A proline in an exposed loop was the landmark of this site: a rigid, greasy residue that the starting binder met with side chains from two different helices. Around it lay more prolines, a run of glycines whose backbone was open to a partner, and a helix edge that mixed hydrophobic residues with an acid. The target was an isochorismatase from Paenibacillus, and the sequence used may be only one domain of it. The binder was a minibinder of 70 residues. Structures and outcomes alike were computed by a prediction model, and no experiment has tested them.

Target sequence: MEKRGNKTALLVVDVQVAPFIWKDYGGPELYRGGELIGTLSGLMKRAREAGAPVIYIRHTEEPGTPRGEGGPIWHVHPEIAPLPGDPALNKSHADPFLGTGLHELLQELGVGRLVITGVQTEYCVDTACRSAFGLGYRVTLVTDGHTTFDSEVLKAQQIIAHHHTVLGGLFAELREAGEVQFAAS

Starting binder sequence: QEKVTKKEFFKVFKEAIKVFLELEKAGKIDGNDDILDEVFDIAIEVNEENLEESYKKLKKILEKLKKLKQ

Modelled complex:
């Protein structure tokens, strides 16, 4: 059987307190983090109005650490917190499918397309796009729905633009948040 | 008197998290672990209708956290 689900889900990868607070400790600033939150808030509203699942992925480190489950900077950013009944899965690797049950959840929900958002562009977002594509999902990467930090080599906006070129060529359809449709196909 | 904005609210939220982390690292948060839940409950529930009330609650919690540092 080669049938795929016909529903679309919004995947929100690792949009937790940690990347938004590093600047307050002398660390890097998340490129356009405030705009990201606004974009995701609007996208989530539209997904829910269309009956599309909103699925959260939370990167989770060792228990009892600040980024461990329940820790102060582990939580999803409160402005976009999960609603009751929203699926939320913990992961310990870059790949949101690895050891999380995400694939099984998507199959149970009848999902065949993932609309991917999150942090960081070149790590967990990149991995999510490639892994979802490899598992047979149709992938939409929201071009204004992910971000990252400057690296030693590239500025965040260069990393983002580069990944649009790489991922949009082989792995994902590119769409701005305002162009994303959640209706079943 | 100017009204509180969401930006100002979340600035205080981040400061509360920062002070909490400092207290936890210093071993000064013992017996007050539920403060973190309270901070997040307020931030999750904040909206335009309750923004000023939520801000006052959060500022009160921040003052409590700062007293624990003393």
């Amino acid at each position: 059987m080669e049938k795929r689900g016909n529903k679309t889900a919004l995947l929100v990868v690792d949009v937790q307190v940690a990347p938004f607070i590093w600047k307050d400790y002398g660390g890097p600033e998340l490129y356009r983090g405030g705009e990201l939150i606004g974009t995701l808030s609007g996208l989530m509203k539209r997904a829910r109005e269309a009956g599309a699942p909103v699925i959260y992925i939370r990167h989770t480190e060792e228990p009892g650490t600040p980024r461990g489950e329940g820790g102060p900077i582990w939580h999803v950013h409160p402005e976009i917190a999960p609603l009751p009944g929203d699926p939320a899965l913990n992961k310990s690797h870059a790949d949101p499918f690895l050891g999380t049950g995400l694939h099984e959840l998507l199959q149970e929900l009848g999902v065949g397309r993932l609309v991917i958002t999150g942090v960081q562009t070149e790590y967990c977002v990149d991995t999510a796009c490639r892994s979802a594509f490899g598992l047979g999902y149709r992938v939409t990467l929201v071009t204004d729905g992910h971000t990252t930090f400057d690296s030693e080599v590239l500025k965040a906006q260069q990393i983002i633009a580069h990944h649009h070129t790489v991922l949009g060529g082989l792995f994902a359809e590119l769409r701005e948040a305002g162009e994303v449709q959640f209706a079943a196909s | 008197q100017e009204k509180v904005t969401k930006k100002e609210f979340f600035k205080v939220f981040k400061e509360a998290i920062k002070v909490f982390l400092e207290l936890e690292k210093a071993g000064k948060i013992d017996g007050n672990d539920d403060i973190l839940d309270e901070v997040f409950d307020i931030a999750i529930e904040v909206n335009e209708e309750n923004l000023e009330e939520s801000y006052k609650k959060l500022k009160k919690i921040l003052e409590k956290l700062k007293k624990l540092k003393q």

The landmark proline was P72 of the target. In the starting design, binder residues I17, F20 and L21 on helix 1 and L36 on helix 2 all packed against it. Further along, binder F10, F13, A43 and I44 lay on target P78, and F40 reached V17 and H75. At the helix edge, binder K14 formed a salt bridge with target D24, while K18 hydrogen-bonded to the backbone of D24 and packed on Y25. This design was the first template.

The first mutant carried two mutations on binder helix 1, F20->K and L21->I. As a result of the pair, affinity toward the target was predicted to be lost, and by a large margin. In the template, F20 had packed on target P72, and L21 on Y25, P66 and P72. The mutant gave no reliable modelled complex, so there were no new contacts to compare. A charged lysine is probably a poor replacement for an aromatic ring against proline, but the two mutations were not separated. The template stayed as it was.

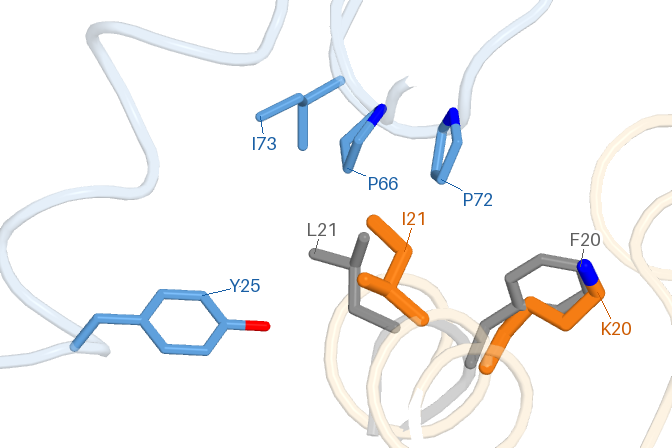
L21->I and F20->K, with the old side chains in gray, the new ones in orange and target residues Y25, P66, P72 and I73 in blue; the mutant is laid onto the earlier design's pose. The close-ups each come from a single predicted structure, whose polar contacts are dashed; the description keeps to bonds found in a majority of the models.

The next mutant was L36->V, on binder helix 2. Its recognition of the target was predicted to be poorer than the template's. V36 still touched target P72, as L36 had. Elsewhere, binder F40 picked up P78 while F10 let go of it. Valine is smaller than leucine and probably filled the space beside the proline less well. The template was kept.

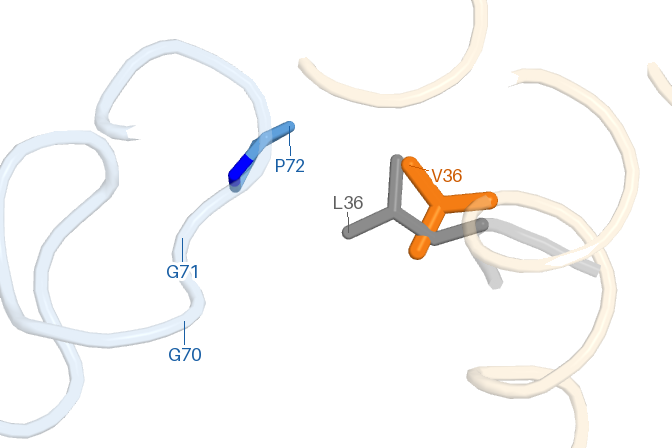
L36->V beside target residues G70, G71 and P72.

G31->V changed the binder loop between helices 1 and 2. Owing to this mutation, the complex was predicted to strengthen. G31 had made no lasting contact with the target, whereas V31 packed on G64, T65 and P66. There was a cost nearby: binder F13 lost V17, and I17 lost both I21 and P72. The likely gain was a hydrophobic side chain where glycine had offered none. This mutant became the template.

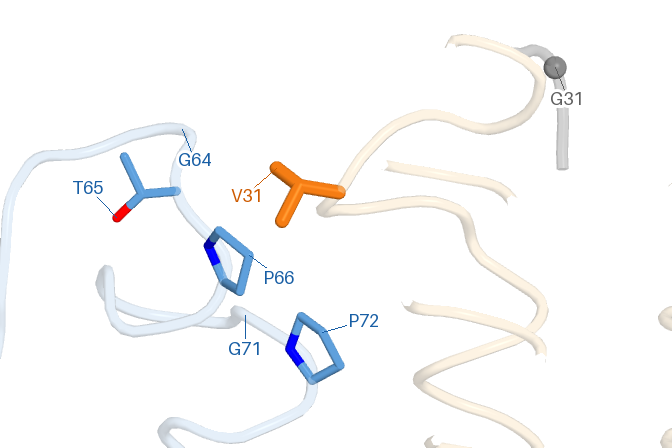
G31->V near target residues G64, T65, P66, G71 and P72, with the old binder laid onto the new pose.

Position 36 was then changed again, this time L36->A. Scoring the mutant suggested much poorer binding to the target. In the new template L36 packed on both G71 and P72; A36 kept only a marginal contact with P72. Alanine is probably too short to cover this part of the loop. The mutation was dropped.

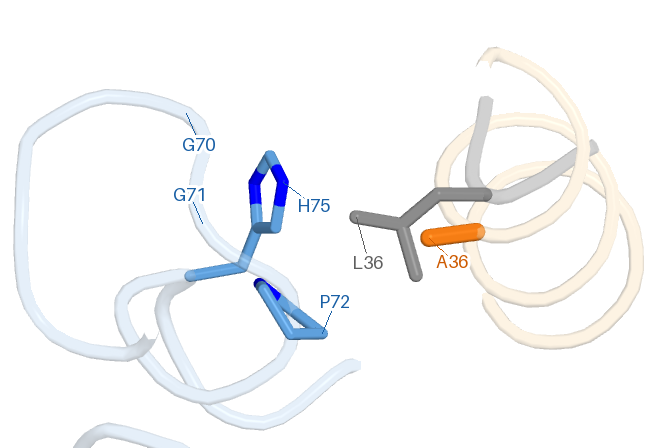
L36->A with target residues G70, G71, P72 and H75.

E24->Y fell near the end of binder helix 1. As a result of it, affinity toward the target was predicted to be gained. E24 had sat at the margin of G64 and P66 without engaging either firmly. The side chain of Y24 hydrogen-bonded to the backbone of G64, and it also packed on P66, although V31 gave up its own contact with P66. Tyrosine combines an aromatic face with a polar hydroxyl, which plausibly suited a proline beside an open backbone. The mutant was carried forward as the template.

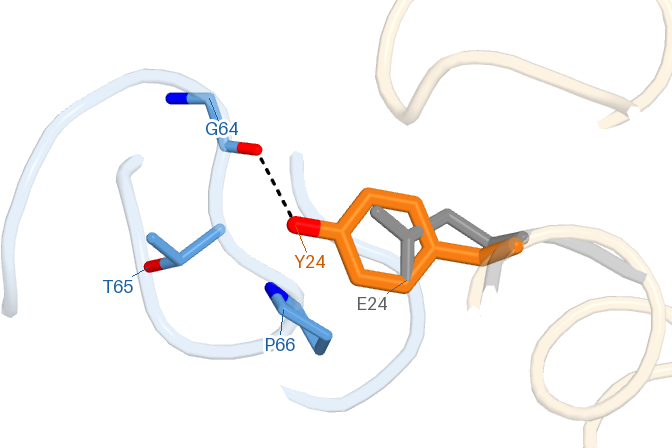
E24->Y at target residues G64, T65 and P66.

In the K18->E mutant, recognition of the target was predicted to be poorer than in the template. K18, midway along binder helix 1, had packed on target Y25 and hydrogen-bonded to it through its own backbone. E18 kept both of those interactions and also packed on D24, which put two negative charges close together. That repulsion is the likeliest reason for the decline. Lysine stayed in the template.

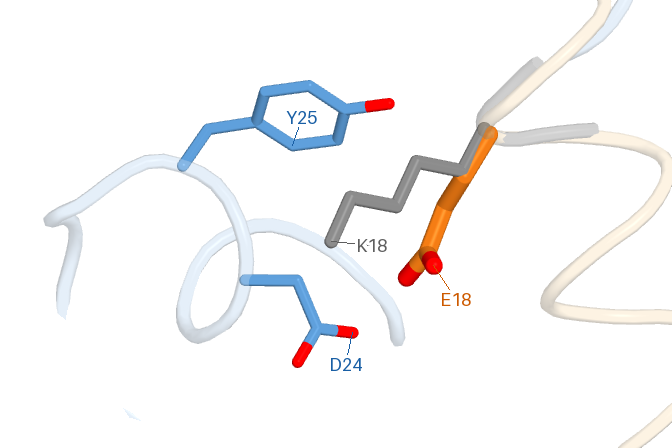
K18->E facing target residues D24 and Y25.

F10->Y altered the aromatic residue toward the start of binder helix 1. Owing to this mutation, the complex was predicted to weaken. F10 had packed on both P78 and E79 of the target; Y10 held E79 but no longer P78. The added hydroxyl makes the ring more polar, which may have suited the proline less. The template did not change.

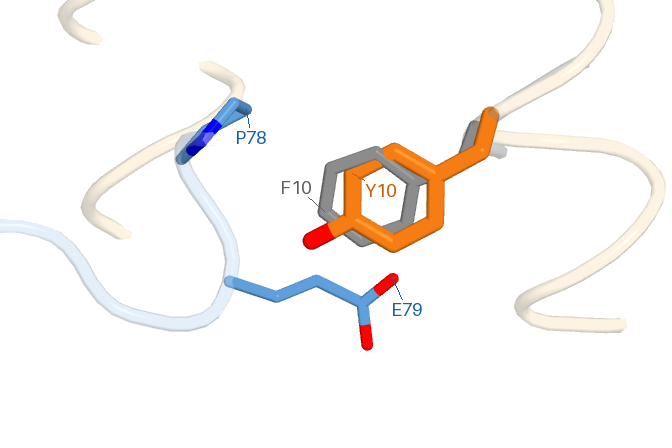
F10->Y beside target residues P78 and E79.

The next mutant returned to position 24 with Y24->W. Scoring it suggested essentially unchanged binding to the target. W24 still packed on P66, but the hydrogen bond to the backbone of G64 was gone, and binder V31 lost its contact with P72. Tryptophan's larger aromatic surface may have made up for those losses, though the contacts alone cannot show it. With no advantage predicted, Y24 was retained.

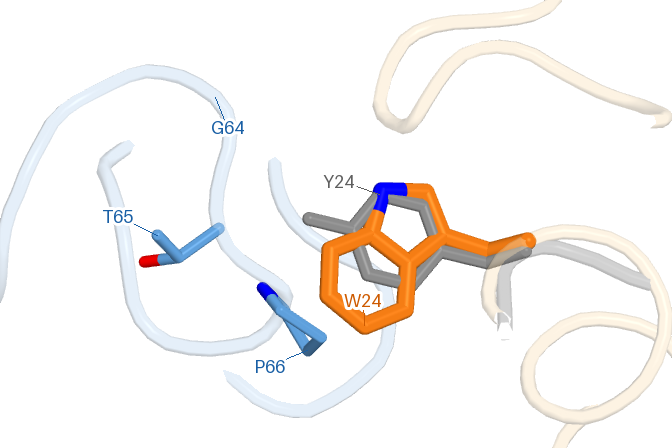
Y24->W near target residues G64, T65 and P66.

A43->I enlarged a small residue on binder helix 2. As a result, affinity toward the target was predicted to be lost, again by a large margin. Both A43 and I43 packed on target P78, so the direct contact survived. The losses were around it: binder F40 came away from V17 and P72, and I44 from P78. The extra bulk probably disturbed the neighboring fit. Alanine remained in the template.

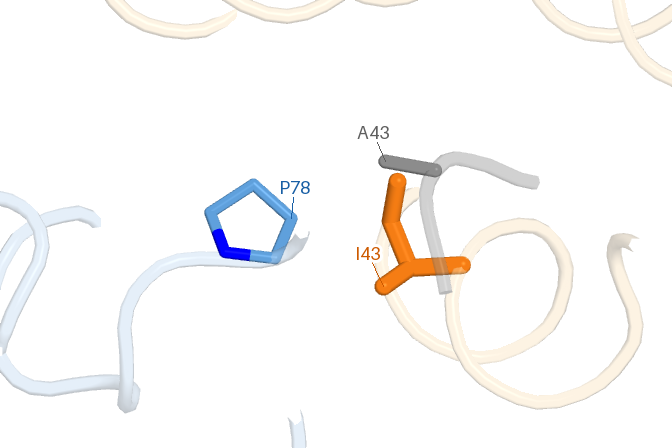
A43->I at target residue P78.

L36->F put an aromatic ring at position 36. In this mutant, recognition of the target was predicted to be far poorer than in the template. F36 still packed on P72 but lost G71. Binder L21 also lost P72, and F40 exchanged V17 and P72 for P78. Phenylalanine was probably too large for the space that leucine had occupied. L36 was kept.

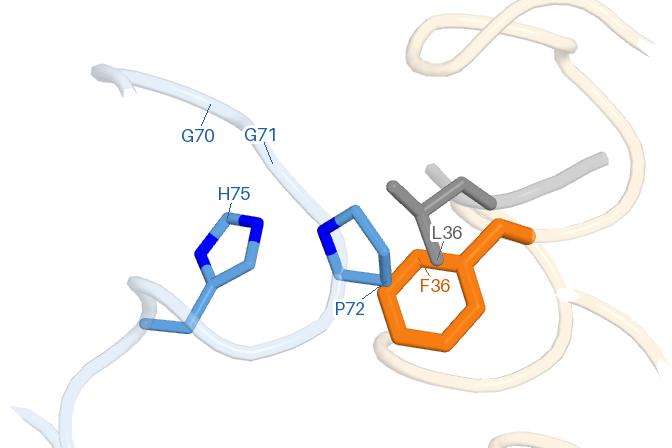
L36->F with target residues G70, G71, P72 and H75.

A43->R brought a long, charged side chain to position 43. Owing to this mutation, the complex was predicted to weaken severely. A43 had packed on target P78; for R43 the model produced no dependable placement of the binder, so its contacts could not be read. Size and charge are both plausible causes, and this mutant could not tell them apart. The template stood.

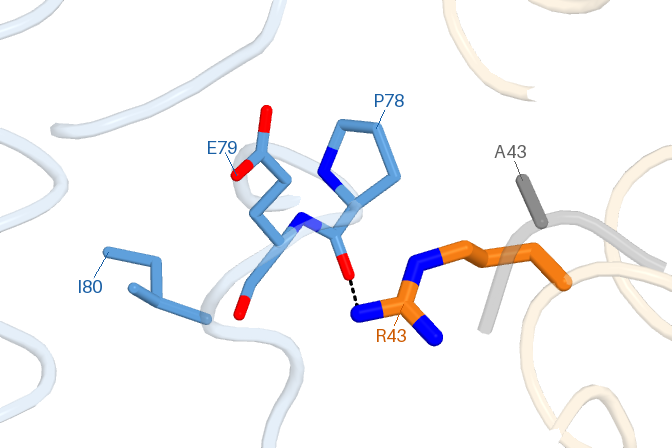
A43->R near target residues P78, E79 and I80.

The next mutant paired L21->F on binder helix 1 with F40->V on helix 2. Scoring the pair suggested much poorer binding to the target. In the template, L21 packed on Y25, P66 and P72, and F40 on V17, P72 and H75. The mutant's pose was too uncertain to show what replaced those contacts. Losing the ring at position 40 may have contributed, but the pair left each mutation's share unknown. Neither was carried forward.

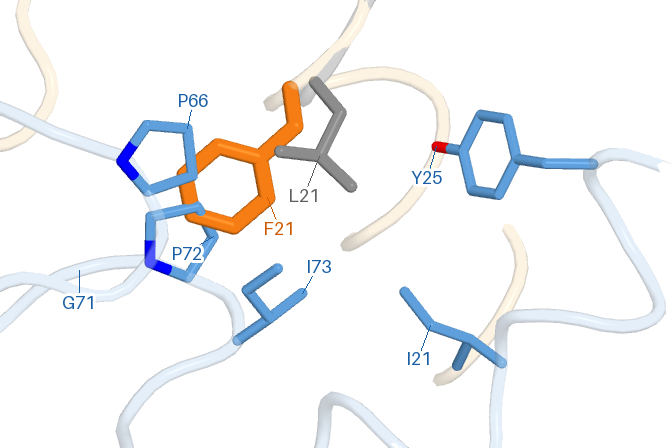
L21->F at target residues I21, Y25, P66, G71, P72 and I73, with the mutant laid onto the earlier design's pose.

F40->L then tested position 40 by itself. As a result of it, affinity toward the target was predicted to be lost, with a large drop. L40 still packed on H75, but the contacts with V17 and P72 disappeared. Leucine has no aromatic ring and probably could not cover all three target residues as phenylalanine had. F40 stayed.

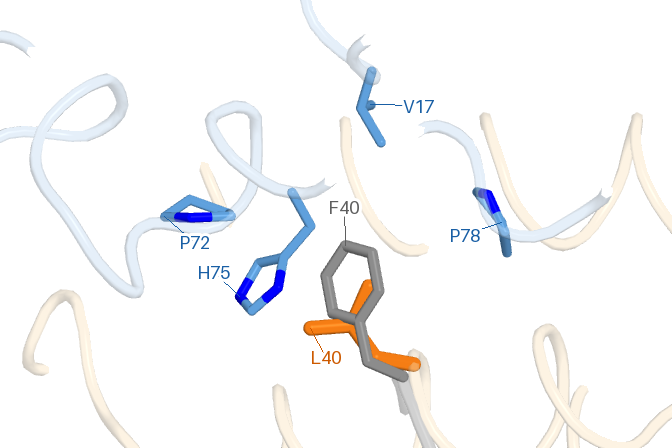
F40->L among target residues V17, P72, H75 and P78.

K14->F on binder helix 1 was combined with K69->L on helix 3. In this mutant, recognition of the target was predicted to improve over the template. By this stage K14 was packing on target I21, and its original salt bridge with D24 was no longer seen. F14 packed on I21 and also on V17 and F20 of the target. Position 69 had no lasting target contact before or after. The aromatic side chain probably suited this hydrophobic patch better than lysine, although an indirect effect of L69 could not be excluded. The double mutant became the template.

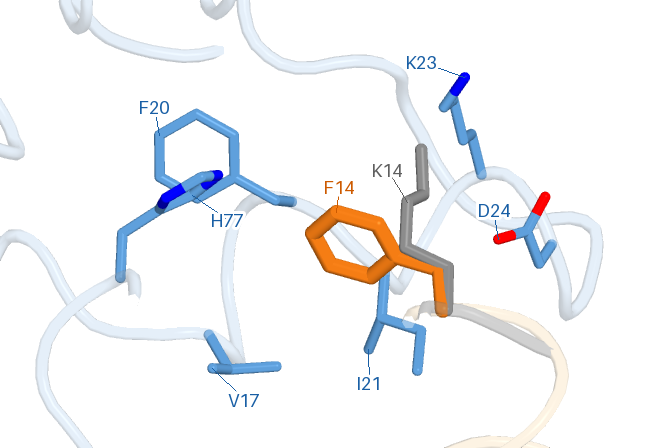
K14->F near target residues V17, F20, I21, K23, D24 and H77.

F13->G and L21->F were made together on binder helix 1. Owing to the pair, the complex was predicted to weaken greatly. F13 had packed on target P78, and G13 touched nothing. F21, by contrast, held Y25, P66 and P72 and added I21 and I73. Around them, binder F14 exchanged F20 for P78, I17 exchanged I21 and P72 for P78, and K18 gained I21. Removing the side chain at position 13 may have been costly, but the mutations were not tested apart. The template was unchanged.

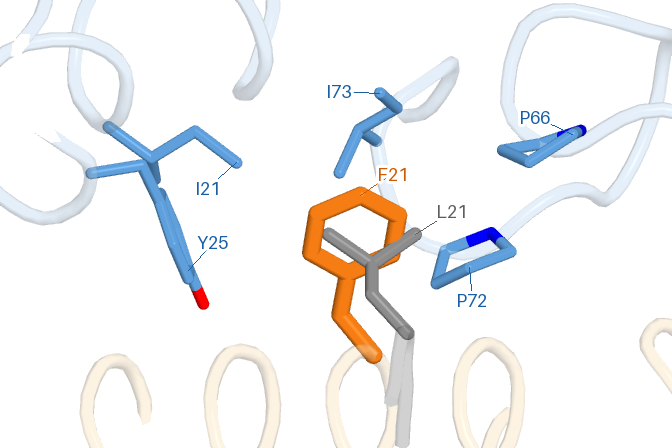
L21->F with target residues I21, Y25, P66, P72 and I73.

The best design overall was therefore the template carrying G31->V, E24->Y, K14->F and K69->L. It was predicted to bind far better than the starting design, through an interface modelled with confidence.

Final binder sequence: QEKVTKKEFFKVFFEAIKVFLELYKAGKIDVNDDILDEVFDIAIEVNEENLEESYKKLKKILEKLKKLLQ

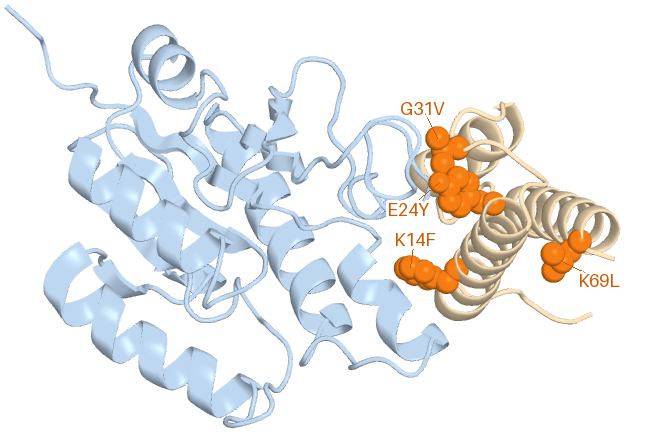
The whole final complex, with the target in pale blue, the binder in pale orange and the side chains that differ from the start as orange spheres.

For this target, the predictions favored a binder that closed around P72 with hydrophobic side chains of the right size. Position 36 preferred leucine: valine, alanine and phenylalanine all fared worse. Position 40 favored phenylalanine, which reached V17, P72 and H75, over leucine. Near P78, phenylalanine was preferred to tyrosine at position 10, and position 43 needed to stay small, since isoleucine and arginine were both heavily penalized.

At the G64 to P66 loop, valine at position 31 was favored over glycine, and an aromatic residue suited position 24, where tyrosine and tryptophan came out level. Beside D24, lysine was the better choice at position 18, and a negative charge was best avoided. Phenylalanine at position 14 looked favorable against V17, F20 and I21, with the reservation that it arrived together with K69->L. The evidence for keeping F13, F20 and L21 was also less direct, because their replacements were tried only in pairs. I17 and I44 made contacts too, but were never varied.